# Fitting a nanobody to a small transposase domain

## The target and its site

The target is a 67-residue protein chain from Eubacteriales, annotated as a transposase or an inactivated derivative of one, and possibly just one domain of it. Transposases are enzymes that move pieces of DNA around genomes.

Target sequence: MKFKELLKRTGNDVQIEVYNLPKKAYICTVCNHSAIPEEIWKSNIASVFPIDSKTLGVLVIENVKKS

The site mixes strands and loops. Greasy and aromatic target residues (Tyr19, Leu21, Ala46, Phe49, Ile51, Leu59) sit among charged ones: Glu17 and Asp52 are negative, Lys2 and Lys24 positive. A good partner has to satisfy both kinds.

Every structure and every binding outcome here is a computed estimate, and only experiments could confirm them.

## The starting interface

The binder is a nanobody, a single antibody domain that grips mainly with three loops, the CDRs. Residues are numbered straight along the chain, not by an antibody scheme.

Starting binder: QVQLVESGGGPVEAGGSLRLSCAASGRTFDDYNYAWFRQAPGKEREFLSVLNRGGVIMSIADSVKGRFTMSRDPAKITVYLQMNGLKPEDTAVYYCAAFSVNVDFRRRPVTISVDWGQGTQVTVSS

A model of the two together, with the target as the first chain:
């Protein structure tokens, strides 16, 4: 599943906190669908987990890119 | 914490198939999500596929979609990667990973743990 597919299934009033695998680091919080970085939008999802009643956690898979 | 041992790699001709195994040592096989990655020489580690705790494939990389399939056997405490239609560009060390997400009682920070296997070499000849 891609991150963009998750958004289609998520209510507009739900915040999404994004975390990275394998870096195990917080990336960002998505409160507005129009402000999502392209690399997150197209990312594969490793896990989806509840954080609280208004917030969903999403672990995305990020390849480390070197120039 | 889980120990992982990959096996089933080796030389294979282009167009061939291999099934990789990832044997987990641990009592809580169902408490972890499992993933396969690979790393070719001089390249970054590349994601392949991830299986959630319920045995559902959450994601698969576009580069291997339709050719690679992840599965598990809880009775053998083992995760598999079935690789079909192998190409020379699939040559890499293949790694199994087990990971879990913990949200503490304050719900922040989120804690992620990852355990890696040592890898198994797959070499695809033309």
């Amino acid at each position: 599943m891609k991150f963009k597919e998750l958004l289609k299934r998520t209510g507009n009033d739900v915040q999404i906190e994004v975390y990275n695998l394998p870096k195990k680091a917080y990336i960002c919080t998505v409160c507005n669908h129009s402000a999502i970085p392209e690399e997150i939008w197209k990312s594969n999802i490793a896990s989806v987990f509840p954080i609280d009643s208004k917030t969903l956690g999403v672990l995305v898979i990020e390849n480390v890119k070197k120039s | 914490q889980v120990q992982l041992v990959e096996s089933g790699g080796g030389p294979v001709e282009a167009g061939g198939s291999l099934r990789l195994s990832c044997a987990a040592s641990g009592r809580t096989f169902d408490d972890y999500n499992y993933a396969w990655f690979r790393q070719a020489p001089g390249k970054e580690r590349e994601f392949l596929s991830v299986l959630n705790r319920g045995g559902v494939i959450m994601s698969i990389a576009d580069s291997v979609k339709g050719r690679f399939t992840m599965s598990r056997d809880p009775a053998k405490i083992t995760v598999y990667l079935q690789m079909n239609g192998l190409k020379p560009e699939d040559t890499a060390v293949y790694y199994c990973a087990a990971f879990s997400v913990n949200v503490d009682f304050r719900r922040r920070p989120v804690t992620i743990s990852v355990d890696w296997g040592q890898g198994t070499q797959v070499t695809v000849s033309s």

CDR3 does most of the work. Binder Phe99 covers target Leu21, Ala46 and Leu59; Val101 and Val103 meet Phe49; Val110 touches Tyr19, Phe49 and Ile51. Arg108 forms salt bridges with Glu17 and Asp52. In CDR2, Ser59 hydrogen-bonds to the target's backbone at Met1 and Ile45, while framework Asp62 pairs with Lys2.

## Where CDR2 and CDR3 meet the target

Would a design with methionine 58 to serine, serine 59 to methionine, valine 101 to leucine and isoleucine 112 to glutamate bind weaker than the best design so far, or stronger?

Prediction: weaker, so the starting design stays. Met58 had paired backbone to backbone with target Met1, and Ile112 had rested on Tyr19 and Lys24. The model finds no trustworthy placement for the new version, so its contacts can't be read. One plausible factor is glutamate's charge replacing a greasy side chain at 112.

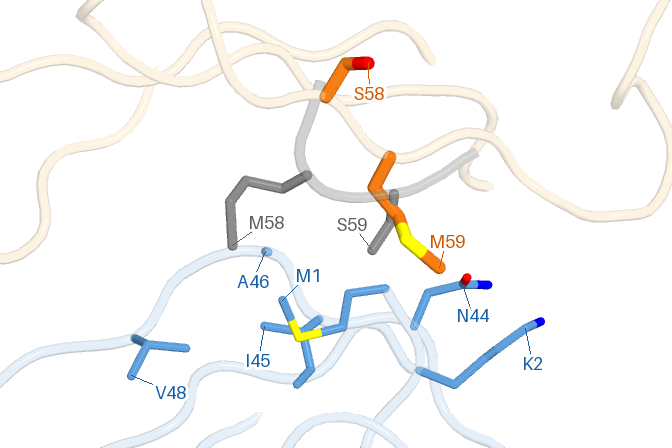
Methionine 58 to serine and serine 59 to methionine, laid onto the earlier pose, near target Met1, Asn44, Ile45 and Ala46; old side chains are gray, new ones orange and target residues blue. These views use one predicted model apiece and draw its polar contacts as dashes; the discussion ignores those that don't recur across predictions.

How is binding affected by serine 59 to asparagine, phenylalanine 99 to tryptophan and arginine 108 to leucine?

Prediction: negatively, and by a large margin; the best design is unchanged. The original Arg108 bridges two acidic target residues, Glu17 and Asp52. Leucine has no charge to do that, which probably hurts, though the three replacements can't be separated and the new pose is uncertain.

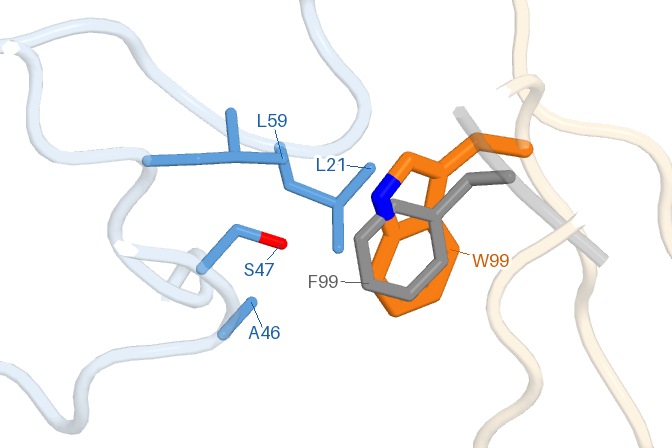
Phenylalanine 99 to tryptophan, with target Leu21, Ala46, Ser47 and Leu59.

Is the binder likely to become stickier with arginine 107 to isoleucine, arginine 108 to asparagine, serine 113 to glutamine and valine 114 to tyrosine?

Prediction: no, far less sticky, and the design is dropped. Before the change, Arg107 lies against Asp52, Arg108 holds its two salt bridges, and Val114 touches Lys24; Ser113 contributes little. Asparagine is neutral, so losing the charge at 108 is again a reasonable suspect. No reliable pose shows what the newcomers do.

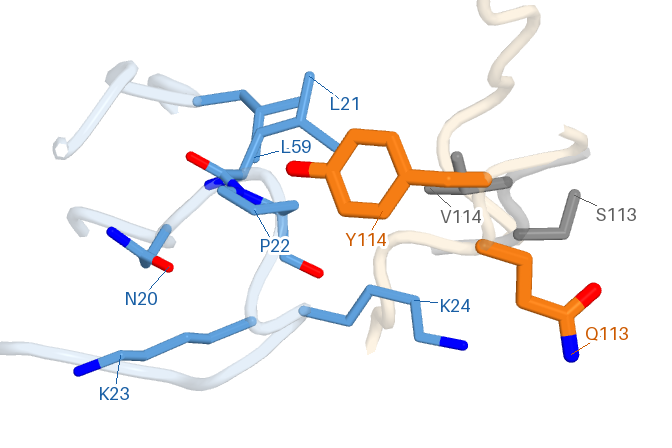
Valine 114 to tyrosine and serine 113 to glutamine, laid onto the earlier pose, near target Leu21, Pro22, Lys24 and Leu59.

Does the binder bind better with phenylalanine 99 to isoleucine, arginine 107 to glutamine and isoleucine 112 to leucine?

Prediction: no, much worse, so the starting design still leads. Phe99 spans target Leu21, Ala46 and Leu59. Isoleucine is greasy too, but smaller and without an aromatic ring, so it may cover that patch less well. The swap at 112 is mild on paper, yet its share of the loss can't be singled out.

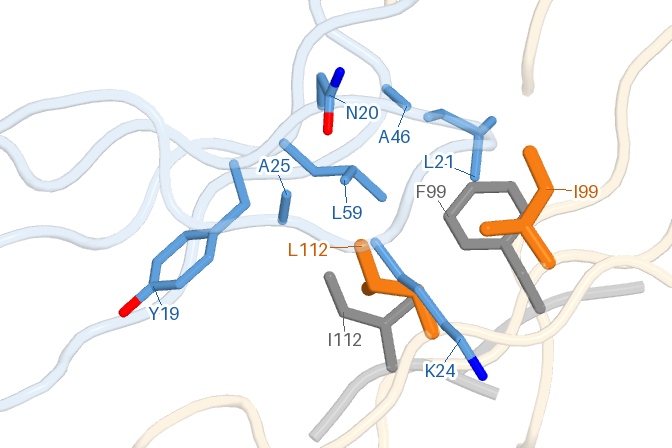
Isoleucine 112 to leucine and phenylalanine 99 to isoleucine, with target Tyr19, Leu21, Lys24, Ala46 and Leu59.

## The middle of CDR3

Would valine 50 to threonine plus valine 110 to lysine make a design that binds weaker than the best so far, or stronger?

Prediction: stronger, and this becomes the best design so far. Thr50, in CDR2, keeps Ala46 but gives up Ile61. Lys110 loses Phe49, stays against Tyr19 and Ile51, and adds a hydrogen bond from its own backbone to Tyr19. Nearby, Arg108 now also touches Glu17, Pro109 reaches Tyr26 and Ile112 reaches Leu59. These added contacts may explain the gain, but neither replacement can claim it alone.

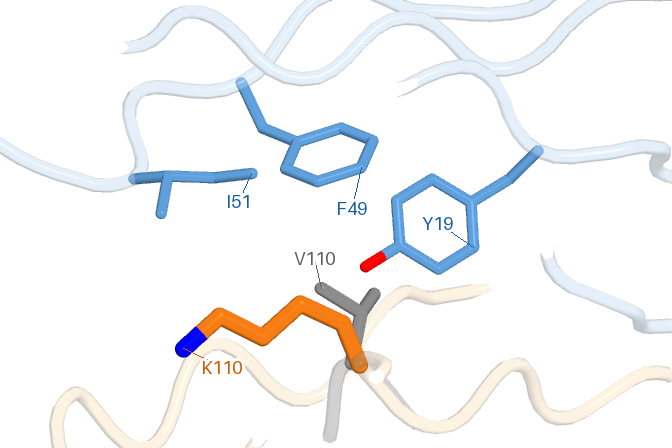
Valine 110 to lysine, with target Tyr19, Phe49 and Ile51.

How does valine 103 to methionine, together with arginine 108 to asparagine, affect binding?

Prediction: very negatively; the best design stands. Val103 sits on Phe49, and Arg108 still bridges Glu17 and Asp52. Uncharged asparagine can't form those bridges, which is the likelier problem, although methionine 103 came along with it and the pose is not dependable.

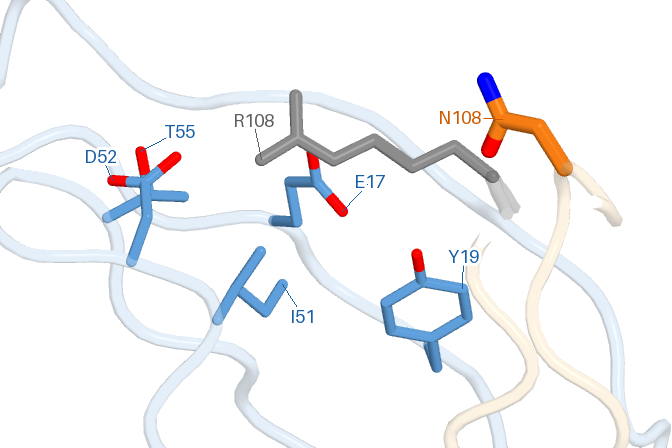
Arginine 108 to asparagine, with target Glu17, Tyr19, Ile51, Asp52 and Thr55.

Is a design with asparagine 33 to aspartate and isoleucine 112 to glutamine likely to be stickier toward the target?

Prediction: no, far less sticky, and it is not carried forward. Asn33, in CDR1, only grazes target Ser47. Ile112 has more to lose: it rests on Tyr19, Lys24 and Leu59. Swapping its greasy side chain for a polar one probably weakens that contact, though the model offers no firm view of the result.

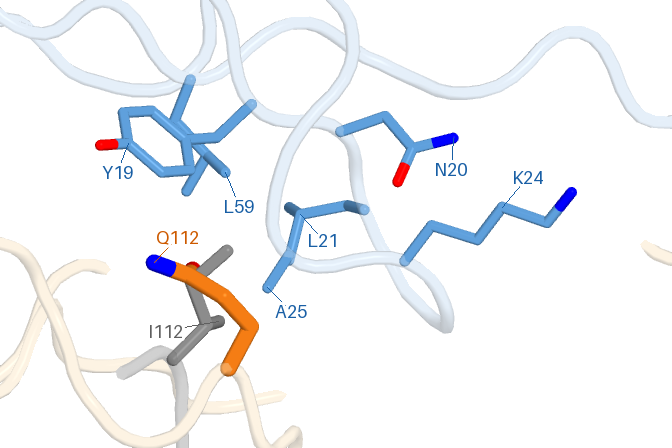
Isoleucine 112 to glutamine, with target Tyr19, Leu21, Lys24 and Leu59.

Does the binder bind better with valine 101 to isoleucine and lysine 110 to tyrosine?

Prediction: no, about the same, so the best design is kept. Ile101 stays on Phe49 just as valine did. Tyr110 keeps the backbone hydrogen bond to Tyr19 and the contact with Ile51, and adds Phe49. Elsewhere, Arg108 gains Ile51 but no longer packs against Glu17, and Val103 lets go of Phe49. The gains and losses may simply cancel.

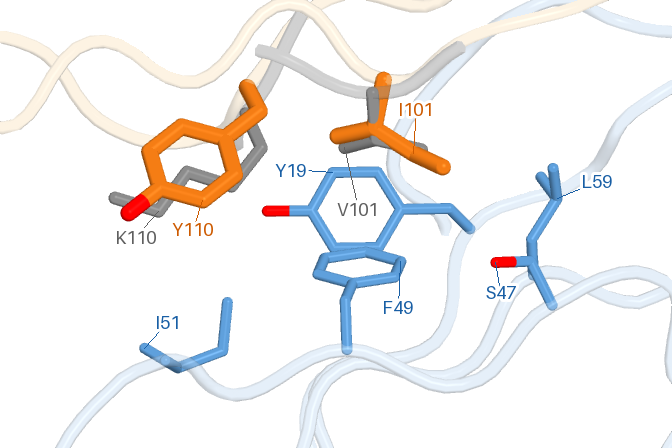
Lysine 110 to tyrosine and valine 101 to isoleucine, with target Tyr19, Phe49, Ile51 and Leu59.

Would asparagine 33 to valine, serine 59 to arginine, valine 103 to phenylalanine and lysine 110 to tryptophan give a weaker binder than the best design so far, or a stronger one?

Prediction: much weaker, and the best design remains. Ser59 had its hydrogen bonds to the target backbone, Val103 its place on Phe49, and Lys110 its contacts with Tyr19 and Ile51. Three of the four newcomers are far bulkier than what they replace, so crowding is a fair guess, but no confident pose is available to test it.

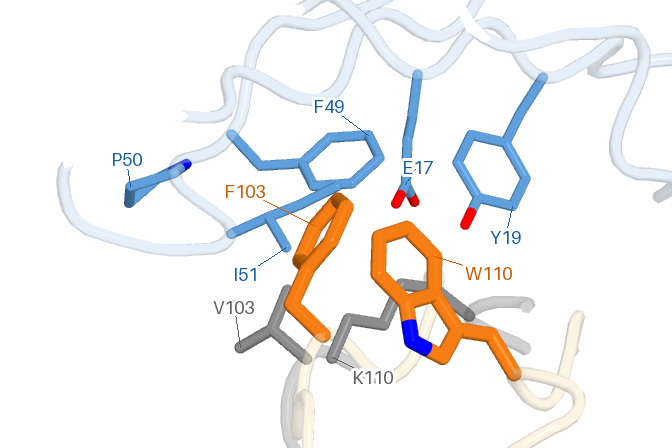
Lysine 110 to tryptophan and valine 103 to phenylalanine, laid onto the earlier pose, near target Tyr19, Phe49, Pro50 and Ile51.

## The greasy patch and its charged neighbors

How is binding affected by serine 59 to lysine, phenylalanine 99 to isoleucine, proline 109 to isoleucine and isoleucine 112 to valine?

Prediction: strongly negatively; nothing is carried forward. Phe99 and Ile112 both touch target Leu59, and both become smaller here, which may leave the greasy patch less covered. Ser59 and Pro109, which touches Tyr19 and Tyr26, change at the same time, so the blame stays shared.

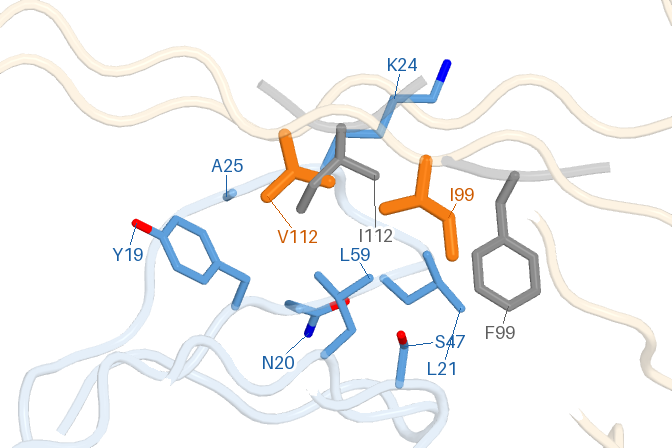
Isoleucine 112 to valine and phenylalanine 99 to isoleucine, with target Tyr19, Leu21, Lys24 and Leu59.

Is the binder likely to be stickier with phenylalanine 99 to leucine, valine 101 to asparagine and lysine 110 to tyrosine?

Prediction: no, far less sticky, so the best design holds. Tyrosine 110 was level with the best design when paired with isoleucine 101, so suspicion falls on the other two. Asparagine is polar where valine met the aromatic Phe49, a likely mismatch, but leucine 99 may matter as much.

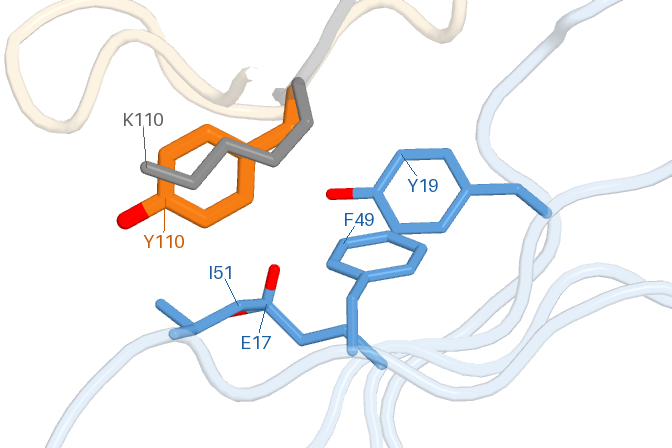
Lysine 110 to tyrosine, with target Glu17, Tyr19, Phe49 and Ile51.

Does the binder do better with aspartate 31 to arginine and proline 109 to arginine?

Prediction: no, worse, and the design is set aside. Residue 31, in CDR1, has no steady target contact before or after. Pro109 had touched Tyr19 and Tyr26; Arg109 holds neither. Lys110 also loses its backbone hydrogen bond to Tyr19 and its contact with Ile51. New contacts from Glu44, Phe105 and Trp116 don't seem to make up for this.

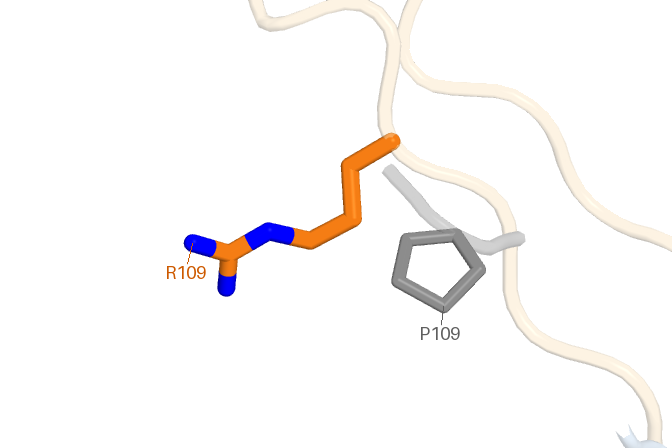
Proline 109 to arginine, with the old binder laid onto the new pose and no target residue close enough to be drawn.

Would phenylalanine 99 to isoleucine with arginine 108 to threonine bind weaker than the best design so far, or stronger?

Prediction: much weaker, leaving the best design in place. This pair strikes two anchors at once: Phe99 on Leu21, Ala46 and Leu59, and Arg108 on Glu17 and Asp52. Threonine is polar but uncharged, so it can't restore the salt bridges. How the loss divides between the two is unknown.

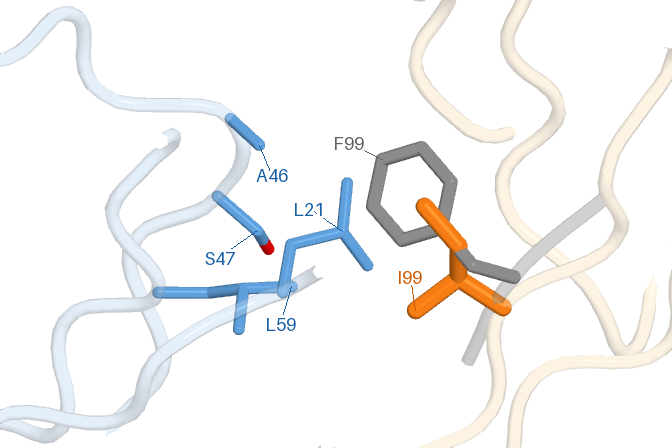
Phenylalanine 99 to isoleucine, with target Leu21, Ala46, Ser47 and Leu59.

## The CDR3 tip and its far end

How do asparagine 33 to aspartate, lysine 110 to valine and valine 114 to leucine affect binding?

Prediction: positively, and this is the new best design. Leu114 keeps Lys24 and adds Leu21 and Pro22; a larger greasy side chain suits those neighbors, which may help. Val110 recovers Phe49 and keeps Tyr19, but gives up Lys110's backbone hydrogen bond and Ile51, which Val103 now touches. Asp33 still only grazes Ser47. The gain belongs to the group.

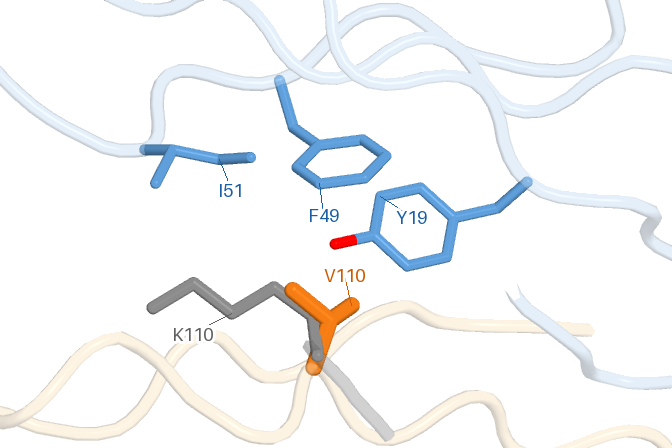
Lysine 110 to valine, with target Tyr19, Phe49 and Ile51.

Is the binder likely to get stickier with threonine 50 to valine, phenylalanine 105 to arginine, arginine 106 to leucine and proline 109 to arginine?

Prediction: yes, stickier, and this takes over as the best design so far. Phe105 had no steady contact, whereas Arg105's side chain hydrogen-bonds to the target backbone at Ile51, a plausible source of the gain. Val50 stays on Ala46. Leu106 and Arg109 touch nothing steadily. Arg108 and Val110 pick up Ile51 as Val103 leaves it.

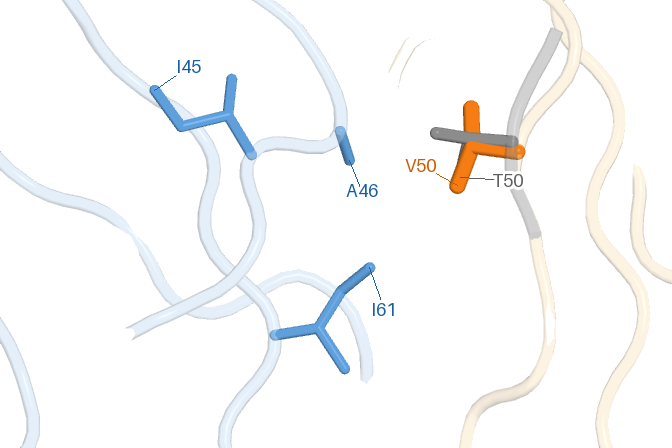
Threonine 50 to valine, with target Ile45, Ala46 and Ile61.

Does the binder bind better with arginine 105 to histidine, valine 110 to proline and leucine 114 to glycine?

Prediction: no, far worse, so the best design is unchanged. His105 loses the hydrogen bond at Ile51. Pro110 keeps all of valine's contacts. Gly114 has no side chain to cover Leu21 and Pro22, though its backbone hydrogen-bonds to Lys24. Arg109 gains a salt bridge with Glu17, but Arg108 loses both of its own, which is probably a poor trade.

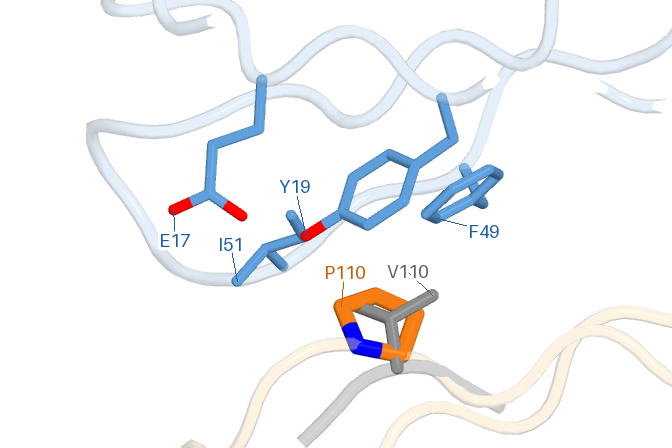
Valine 110 to proline, with target Glu17, Tyr19, Phe49 and Ile51.

Would valine 50 to tryptophan, valine 103 to isoleucine, isoleucine 112 to proline and leucine 114 to glutamine make a weaker binder than the best design so far, or a stronger one?

Prediction: much weaker, and the best design is kept. Val50 had rested on Ala46, Val103 on Phe49, Ile112 on Tyr19, Lys24 and Leu59, and Leu114 on Leu21, Pro22 and Lys24. Polar glutamine is a doubtful match for the greasy part of that last group, but without a settled pose no single culprit emerges.

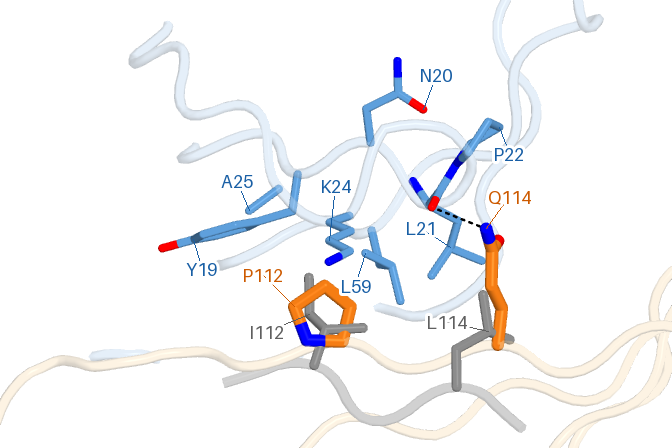
Isoleucine 112 to proline and leucine 114 to glutamine, with target Tyr19, Leu21, Pro22, Lys24 and Leu59.

## The final interface

The overall best is the design that brought in arginine 105. It is predicted to bind far better than the start, with moderate confidence in its interface. Five differences remain: Asp33, Arg105, Leu106, Arg109 and Leu114. Positions 50 and 110 have both returned to valine.

Final binder: QVQLVESGGGPVEAGGSLRLSCAASGRTFDDYDYAWFRQAPGKEREFLSVLNRGGVIMSIADSVKGRFTMSRDPAKITVYLQMNGLKPEDTAVYYCAAFSVNVDRLRRRVTISLDWGQGTQVTVSS

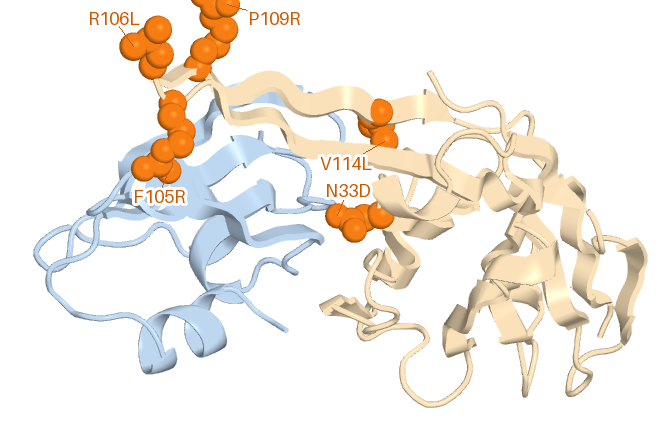
The whole final complex, with the target pale blue, the binder pale orange and the side chains that differ from the start shown as orange spheres.

## What this target wants from a binder

The predictions favor a greasy CDR3 surface with well-placed positive charge. Phenylalanine at 99 looks worth keeping for target Leu21, Ala46 and Leu59: tryptophan, isoleucine and leucine all appeared in designs that fell far behind, though never alone. Isoleucine at 112 has a similar record, with charged, polar and greasy substitutes all in losing groups. At 114, leucine is favored over valine for reaching Leu21 and Pro22, while tyrosine, glycine and glutamine came with large losses.

Arginine at 108 should keep its charge for Glu17 and Asp52; every neutral substitute sat in a much weaker design. Arginine at 105 is a promising addition for the backbone at Ile51. Small greasy residues suit 101 and 103 against Phe49, and valine and isoleucine look interchangeable at 101.

Some positions are more forgiving. Valine, lysine and tyrosine all served at 110, and both valine and threonine at 50, while tryptophan at either appeared only in a failing group. Arginine at 109 went with a loss in one setting and a gain in another, so its value depends on its companions or remains unclear. Serine at 59 is best left alone, since none of its four replacements appeared in an improved design.

Above all, avoid giving up charge opposite the acidic residues or greasy cover over the Leu21 and Leu59 patch. Because most replacements were tested in groups, these are leanings to test one at a time, not settled rules.